# Substitutions in a nanobody designed against a DUF4183 domain-containing protein

Target, a DUF4183 domain-containing protein from Bacillales: MVCPDRTPISIRPVVKRYFFQVPEDIHLTGEELVLHPHQFADDTGETAVKFMDFGQEGYFNLYVNGVLQEGKLYQASADALKIAATGQSIIKGTPIILESVGFHVAREK

Starting nanobody (VHH): QVQLQESGGGLVQPGGSLRLSCAASGSISSIRGLGWYRQPPGKQREWVATITRGGDTYYADSVKGRFAISRDNAKNTVYLQMNDLKPEDTAVYYCNAKNGPDFSWGQGTQVTVSS

Structure prediction before any mutation:
């Protein structure tokens, strides 16, 4: 019986977060809300340039006022966050947090 | 805790130029992100331009090549030079400062581009 290769592998999450405060009340009754990375601060507090996009090897979580949003309500890429208009309202000062999650795979010695 | 006040708005003909100023109540040299947004009539506020603490500049596609953001740390002032203005540039323009998750906004200045 031939055993499979048992070289150890480590998997580390890579998480990037982007922070925005809504500047005025938004009533999402028609057009989607489009936000760009340069409107956000990154985890170091600096202006974000791009959202980290892990493609099919990761995912984005969206938090509005601390509440995780259903995946069908938004789309995100390196250049934009789009939030669907479903009749909801977002009040001024509401924190919007986009979280990008990916994984780093490394072989251990 | 930085207070921001915009000035320099006004009425201008298409093809004209305006320079907006944003005076800060304190030093801007340590502020991590400074920028301009605008709110066209009946529309959401939209991002226009950002200048980082390191001096890198970024622009929305609709204004790239026509607008230039700059900062003068000695005067604690951020500028938006707007050239080749179009009717669709009509909006209230807001200055913004970002220090981590904390955002500060000015009161806005009206720019009207009308033939």
């Amino acid at each position: 019986m031939v055993c499979p290769d048992r070289t150890p592998i480590s998997i580390r999450p890579v998480v990037k977060r982007y922070f925005f405060q809504v500047p005025e009340d938004i009533h999402l009754t028609g057009e989607e809300l489009v936000l760009h990375p340069h409107q956000f601060a990154d985890d170091t507090g600096e202006t974000a340039v791009k959202f980290m996009d892990f493609g099919q090897e990761g995912y984005f979580n969206l938090y509005v006022n601390g509440v995780l949003q259903e995946g069908k309500l938004y789309q995100a890429s390196a250049d934009a966050l789009k939030i669907a208009a479903t009749g909801q309202s977002i009040i001024k000062g509401t924190p919007i947090i986009l979280e990008s999650v990916g994984f780093h795979v490394a072989r251990e010695k | 805790q930085v207070q921001l006040q915009e000035s320099g708005g006004g009425l201008v003909q298409p093809g004209g130029s305006l320079r907006l100023s944003c005076a800060a109540s304190g030093s801007i040299s340590s502020i991590r992100g400074l920028g301009w947004y605008r709110q066209p009539p009946g529309k959401q506020r939209e991002w226009v331009a950002t200048i980082t603490r390191g001096g890198d500049t970024y622009y929305a596609d609709s204004v790239k090549g026509r607008f230039a953001i700059s900062r003068d740390n000695a005067k604690n002032t951020v500028y938006l030079q707007m050239n080749d203005l179009k009717p669709e540039d009509t909006a209230v323009y807001y200055c913004n400062a970002k220090n981590g998750p904390d955002f500060s906004w000015g009161q806005g200045t009206q720019v009207t581009v009308s033939s």

The target site comprised strand residues F19–Q21, I26–L28 and L33, helical H38 and Q39, and loop residues P23, E24, E31, E32, H36, A41–T47 and V49. Numbering is sequential along each chain, not by an antibody scheme.

All structures and binding outcomes here were computed, not measured. Each trial altered the best design so far, called the reference, and was compared with it. The first reference was the starting nanobody, which could not be placed reliably on the target.

## Y58T

Binder Y58, in CDR2, had no assignable contacts. What Y58T did, in the prediction, was reduce binding. The placement stayed uncertain, so any cost of losing the aromatic ring could not be traced.

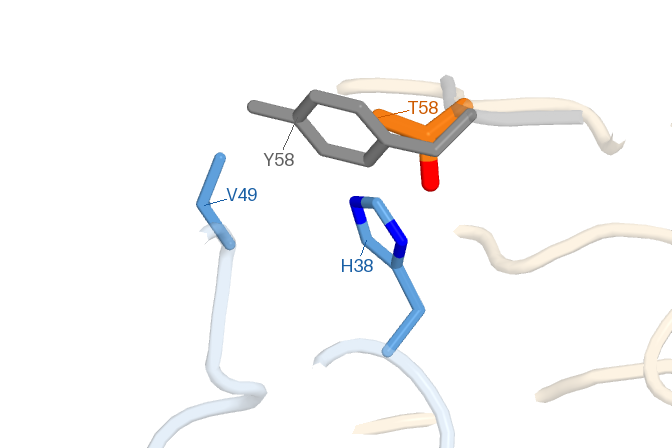
Y58T with target H38 and V49, showing the old side chain in gray, the new one in orange and target residues in blue. In every panel, a dashed line is a polar contact in that particular model; only those that persist from model to model count as bonds in the text.

## R32A/R53E

Neither binder arginine, R32 in CDR1 or R53 in CDR2, had known partners. The pair was expected to weaken the complex. No reliable arrangement emerged, but shifting toward negative charge plausibly suited this acidic site poorly.

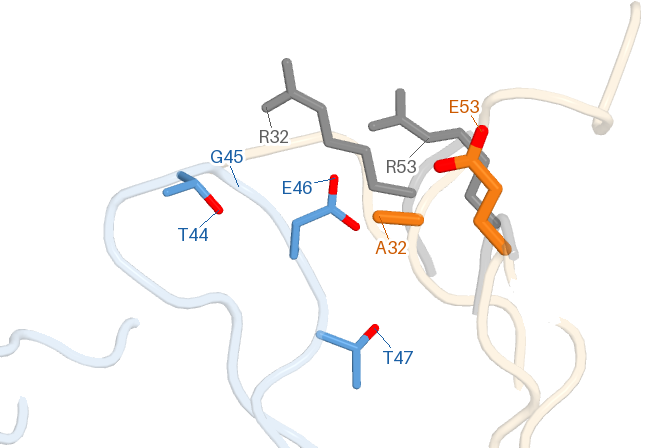
R32A/R53E with target T44, G45, E46 and T47.

## T52H

The contacts of binder T52, in CDR2, were unresolved. According to the prediction, T52H made the binder worse at holding the target. The bulkier histidine could not be located reliably either, leaving the loss unexplained.

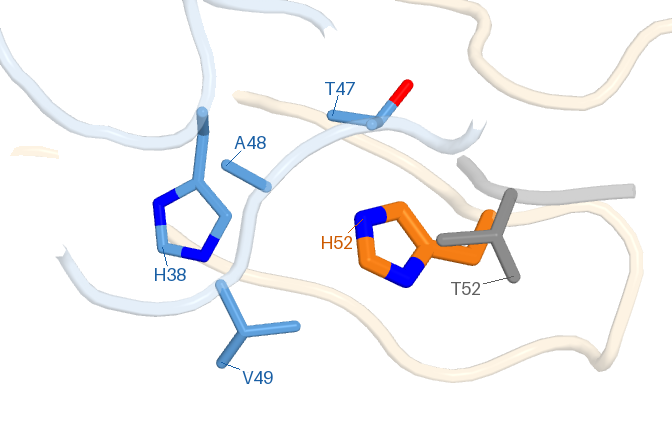
T52H with target H38, T47, A48 and V49.

## K98L

Binder K98, in CDR3, had no defined partners. K98L left predicted binding essentially as it was, and the reference stood. Leucine rested against target A41, but this nonpolar contact apparently added little.

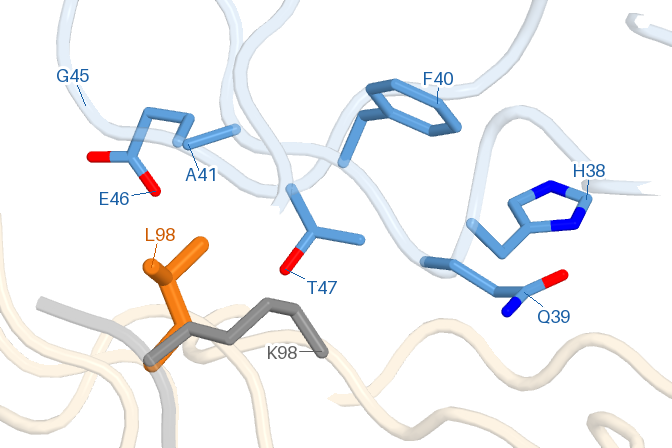
K98L with target H38–A41 and G45–T47.

## F103G

Binder F103, in CDR3, likewise lacked established contacts. F103G was expected to leave the complex about as stable as before and was not kept. With both versions poorly placed, the tie said little about the ring's value.

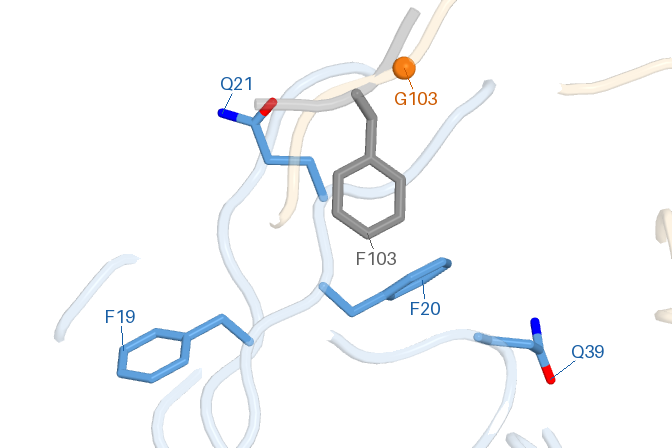
F103G with target F19, F20, Q21 and Q39.

## R32L

This trial replaced binder R32, its partners still unknown, with a hydrophobic residue. The model rated the variant worse at holding the target. No dependable contacts appeared, though the lost positive charge may have mattered.

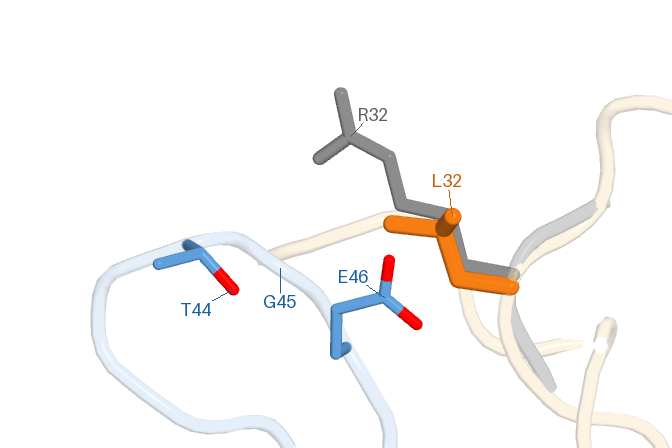
R32L with target T44, G45 and E46.

## K98Y/G100S

Both binder positions lay in CDR3 and had unresolved contacts. Together the substitutions left predicted binding roughly unchanged and were not retained. Y98 lay against target A41 and G45, while S100 found no consistent partner. As with leucine, surface contact at 98 seemed insufficient.

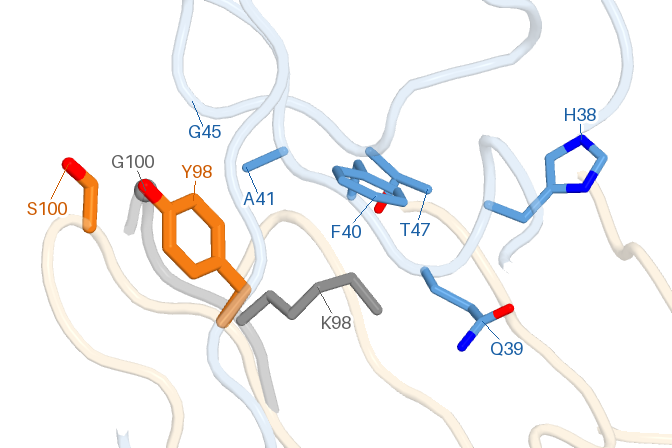
K98Y/G100S with target H38–A41, G45 and T47.

## K98R

Binder K98, still unplaced, was exchanged for another basic residue. K98R was expected to strengthen the complex, and the variant became the reference. R98 contacted target A41 and T47 and hydrogen-bonded to the latter. Since lysine is also positive, the gain probably came from arginine's reach and hydrogen-bonding guanidinium group.

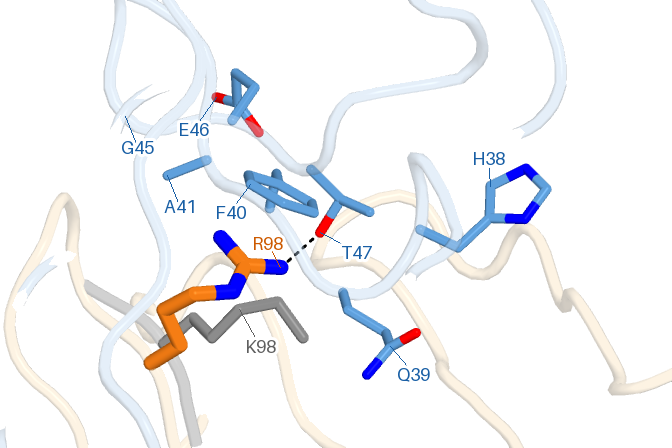
K98R with target H38–A41 and G45–T47.

## F103W

In the reference, binder F103 lay against target F20 and Q21. According to the prediction, F103W made the binder better at holding the target, and it was carried forward. W103 kept the same partners, so its larger ring may simply have covered the strand more fully.

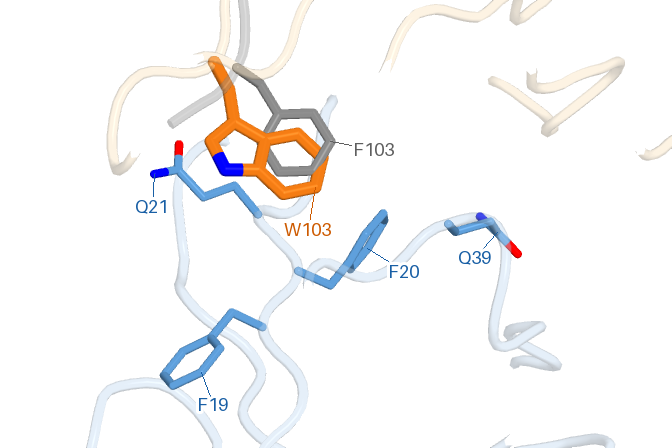
F103W with target F19, F20, Q21 and Q39.

## Y58N

Binder Y58 now rested against target H38. What Y58N did was lower predicted binding. Asparagine still touched H38 and even hydrogen-bonded to it. Together with Y58T, this suggested that a broad aromatic face served better here than a small polar group.

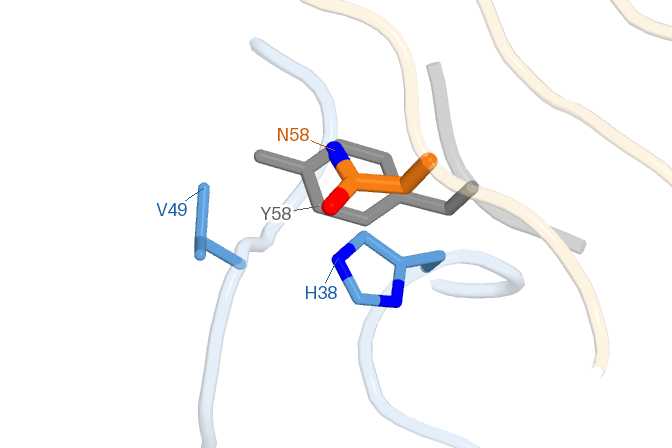
Y58N with target H38 and V49.

## R32W/T50S

Binder R32 lay along target G45 and E46, formed a salt bridge with E46 and hydrogen-bonded to the T44 backbone, while its own backbone bonded to T47. Binder T50, in CDR2, touched target T47 and hydrogen-bonded to the H38 backbone. The pair was expected to weaken the complex greatly. The binder lost its defined placement. Removing the charge at 32 was a plausible cause, but T50S may have contributed.

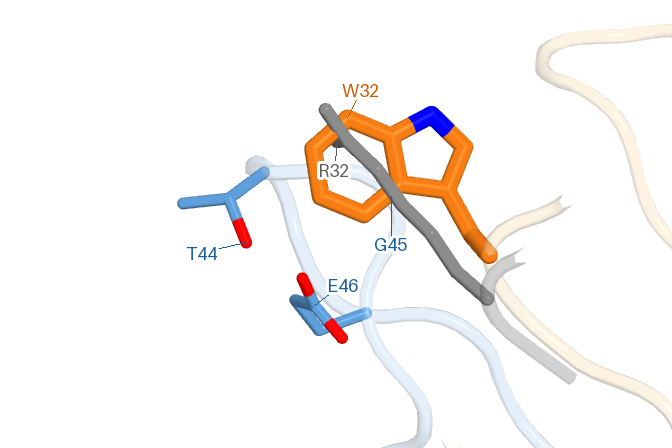
R32W with target T44, G45 and E46.

## R98Y

Binder R98 contacted target A41 and hydrogen-bonded to T47. With R98Y, the binder was predicted to hold the target less well. Tyrosine touched A41 and G45 but lacked the T47 bond, and the backbone bond from binder P101 to target Q21 also disappeared. Arginine's polar tip therefore seemed to help position CDR3.

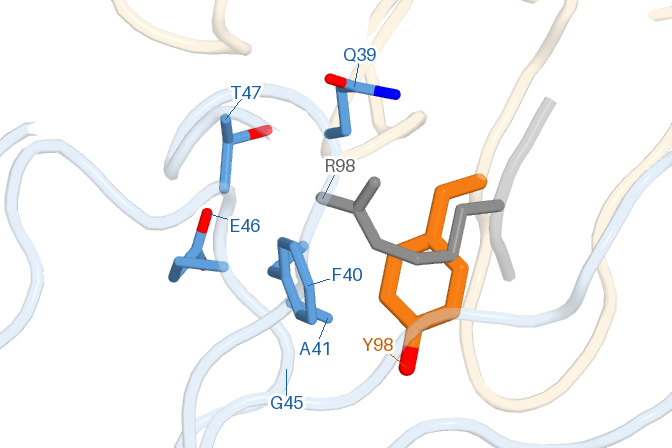
R98Y with target Q39–A41 and G45–T47.

## R98Y/W103M

This trial replaced both binder R98, which engaged target A41 and T47, and binder W103, which covered target F20 and Q21. Predicted binding fell sharply, and no reliable arrangement remained. The loss exceeded that from R98Y alone, suggesting that flexible methionine stood in poorly for the ring, at least without R98.

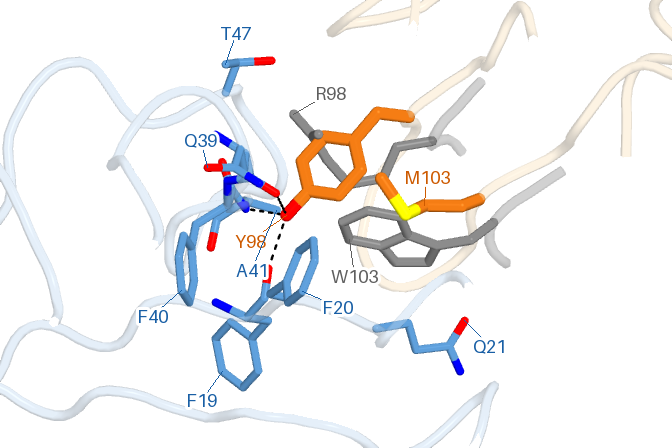
R98Y/W103M with target F19–Q21, Q39–A41 and T47.

## R32K/P101Y

Binder R32 engaged target T44–T47, including the E46 salt bridge, and binder P101, in CDR3, made a backbone hydrogen bond to target Q21. The pair was expected to strengthen the complex and entered the reference.

K32 kept arginine's contacts except the salt bridge. Y101 gave up the Q21 bond but lay against target F19, A41 and G45 and hydrogen-bonded to the backbone of D42, D43 and G45. Binder W103 also reached target F19. Tyrosine's ring and hydroxyl plausibly bridged strand and loop, although neither substitution was tested alone.

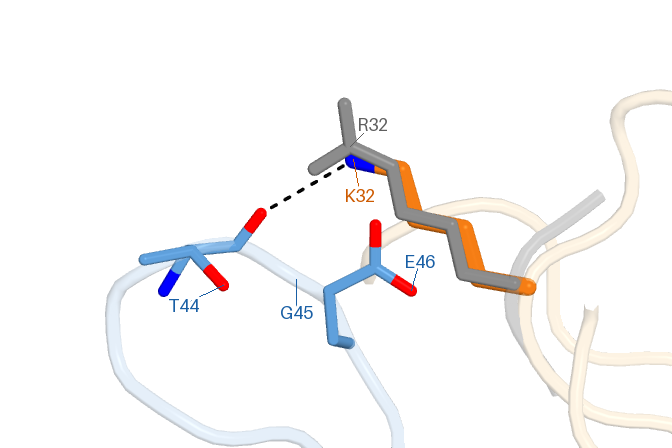
R32K with target T44, G45 and E46.

## G33S

Binder G33, in CDR1, only grazed target T47. According to the prediction, G33S made the binder no better or worse at holding the target, and the reference stood. Serine brushed target H38 and T47. Salt bridges formed from binder K32 to target E46 and from binder R45 to target E24, but binder T50 lost its bond to the target H38 backbone. These changes may have offset one another.

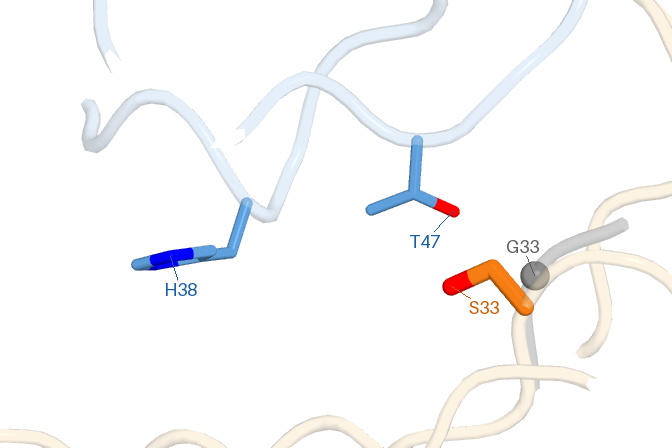
G33S with target H38 and T47.

## G33S/R53N

Binder G33 lay at the edge of target T47, and binder R53 formed a salt bridge with target E46. What the pair did was boost predicted binding, and both substitutions were kept.

S33 and N53 made only glancing contact with target T47 and E46, respectively. As with G33S alone, binder K32 paired with E46 and binder T50 lost its hydrogen bond. The comparison pointed to R53N, at least alongside S33. The contacts did not explain the gain, though E46 may have needed only one basic partner.

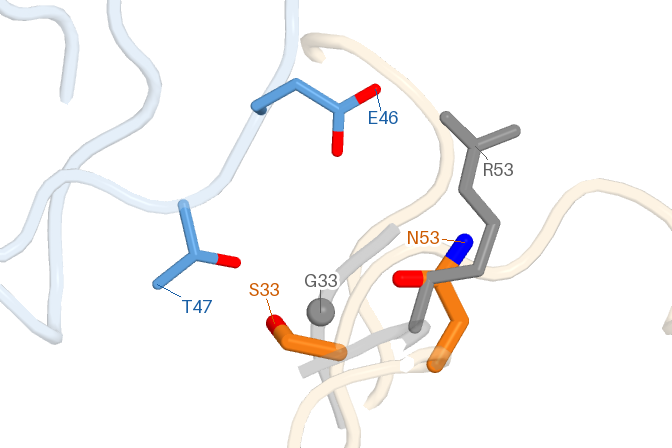
G33S/R53N with target E46 and T47.

## R98S

Binder R98 touched target A41 and hydrogen-bonded to T47 and the G45 backbone. R98S was expected to weaken the complex severely. The binder could no longer be placed with confidence, probably because serine was too short to make arginine's bonds.

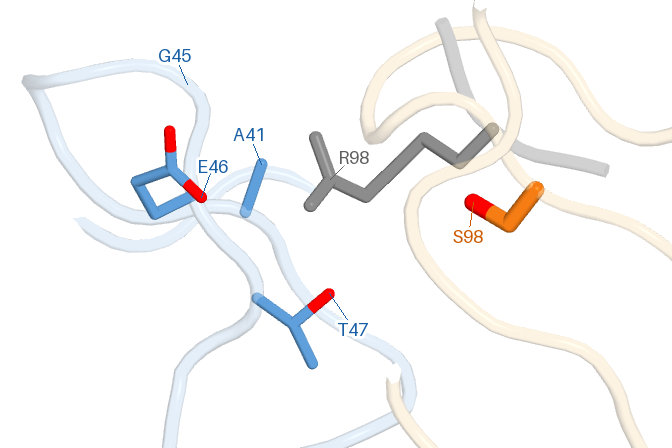
R98S with target A41, G45, E46 and T47.

## The resulting design and the target's preferences

The best design carried R32K/G33S/R53N/K98R/P101Y/F103W. It was predicted to bind far better than the start, with moderate confidence in the modelled interface.

Final sequence: QVQLQESGGGLVQPGGSLRLSCAASGSISSIKSLGWYRQPPGKQREWVATITNGGDTYYADSVKGRFAISRDNAKNTVYLQMNDLKPEDTAVYYCNARNGYDWSWGQGTQVTVSS

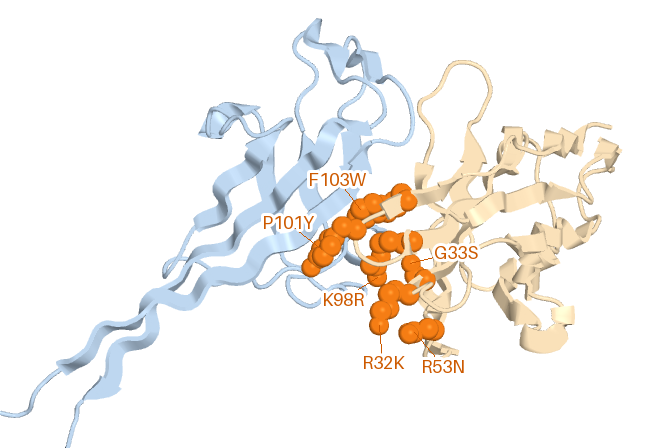
The final complex, with the target in pale blue, the binder in pale orange and side chains that differ from the start as orange spheres.

The predictions favored a CDR3 that engaged both the target's F19–Q21 strand and its A41–T47 loop. Arginine at binder position 98 reached target T47 and the G45 backbone, tyrosine at 101 bonded to the loop backbone, and tryptophan at 103 covered the strand. They also favored a basic residue at binder position 32 beside target E46, tyrosine at 58 against target H38 and V49, and threonine over histidine at 52, next to target T47. With serine at 33, neutral asparagine was preferred to arginine at 53.

Unvaried framework residues completed the modelled interface. Binder Y37 hydrogen-bonded to target Q39, W47 covered target H36, H38 and Q39, Q44 met target I26, and R45 and W105 met target P23.

The predictions argued against replacing binder R98 with short or aromatic residues, placing small polar residues at 58, or removing the positive charge at 32. Methionine at 103 also appeared unfavorable, although it was tested only alongside R98Y.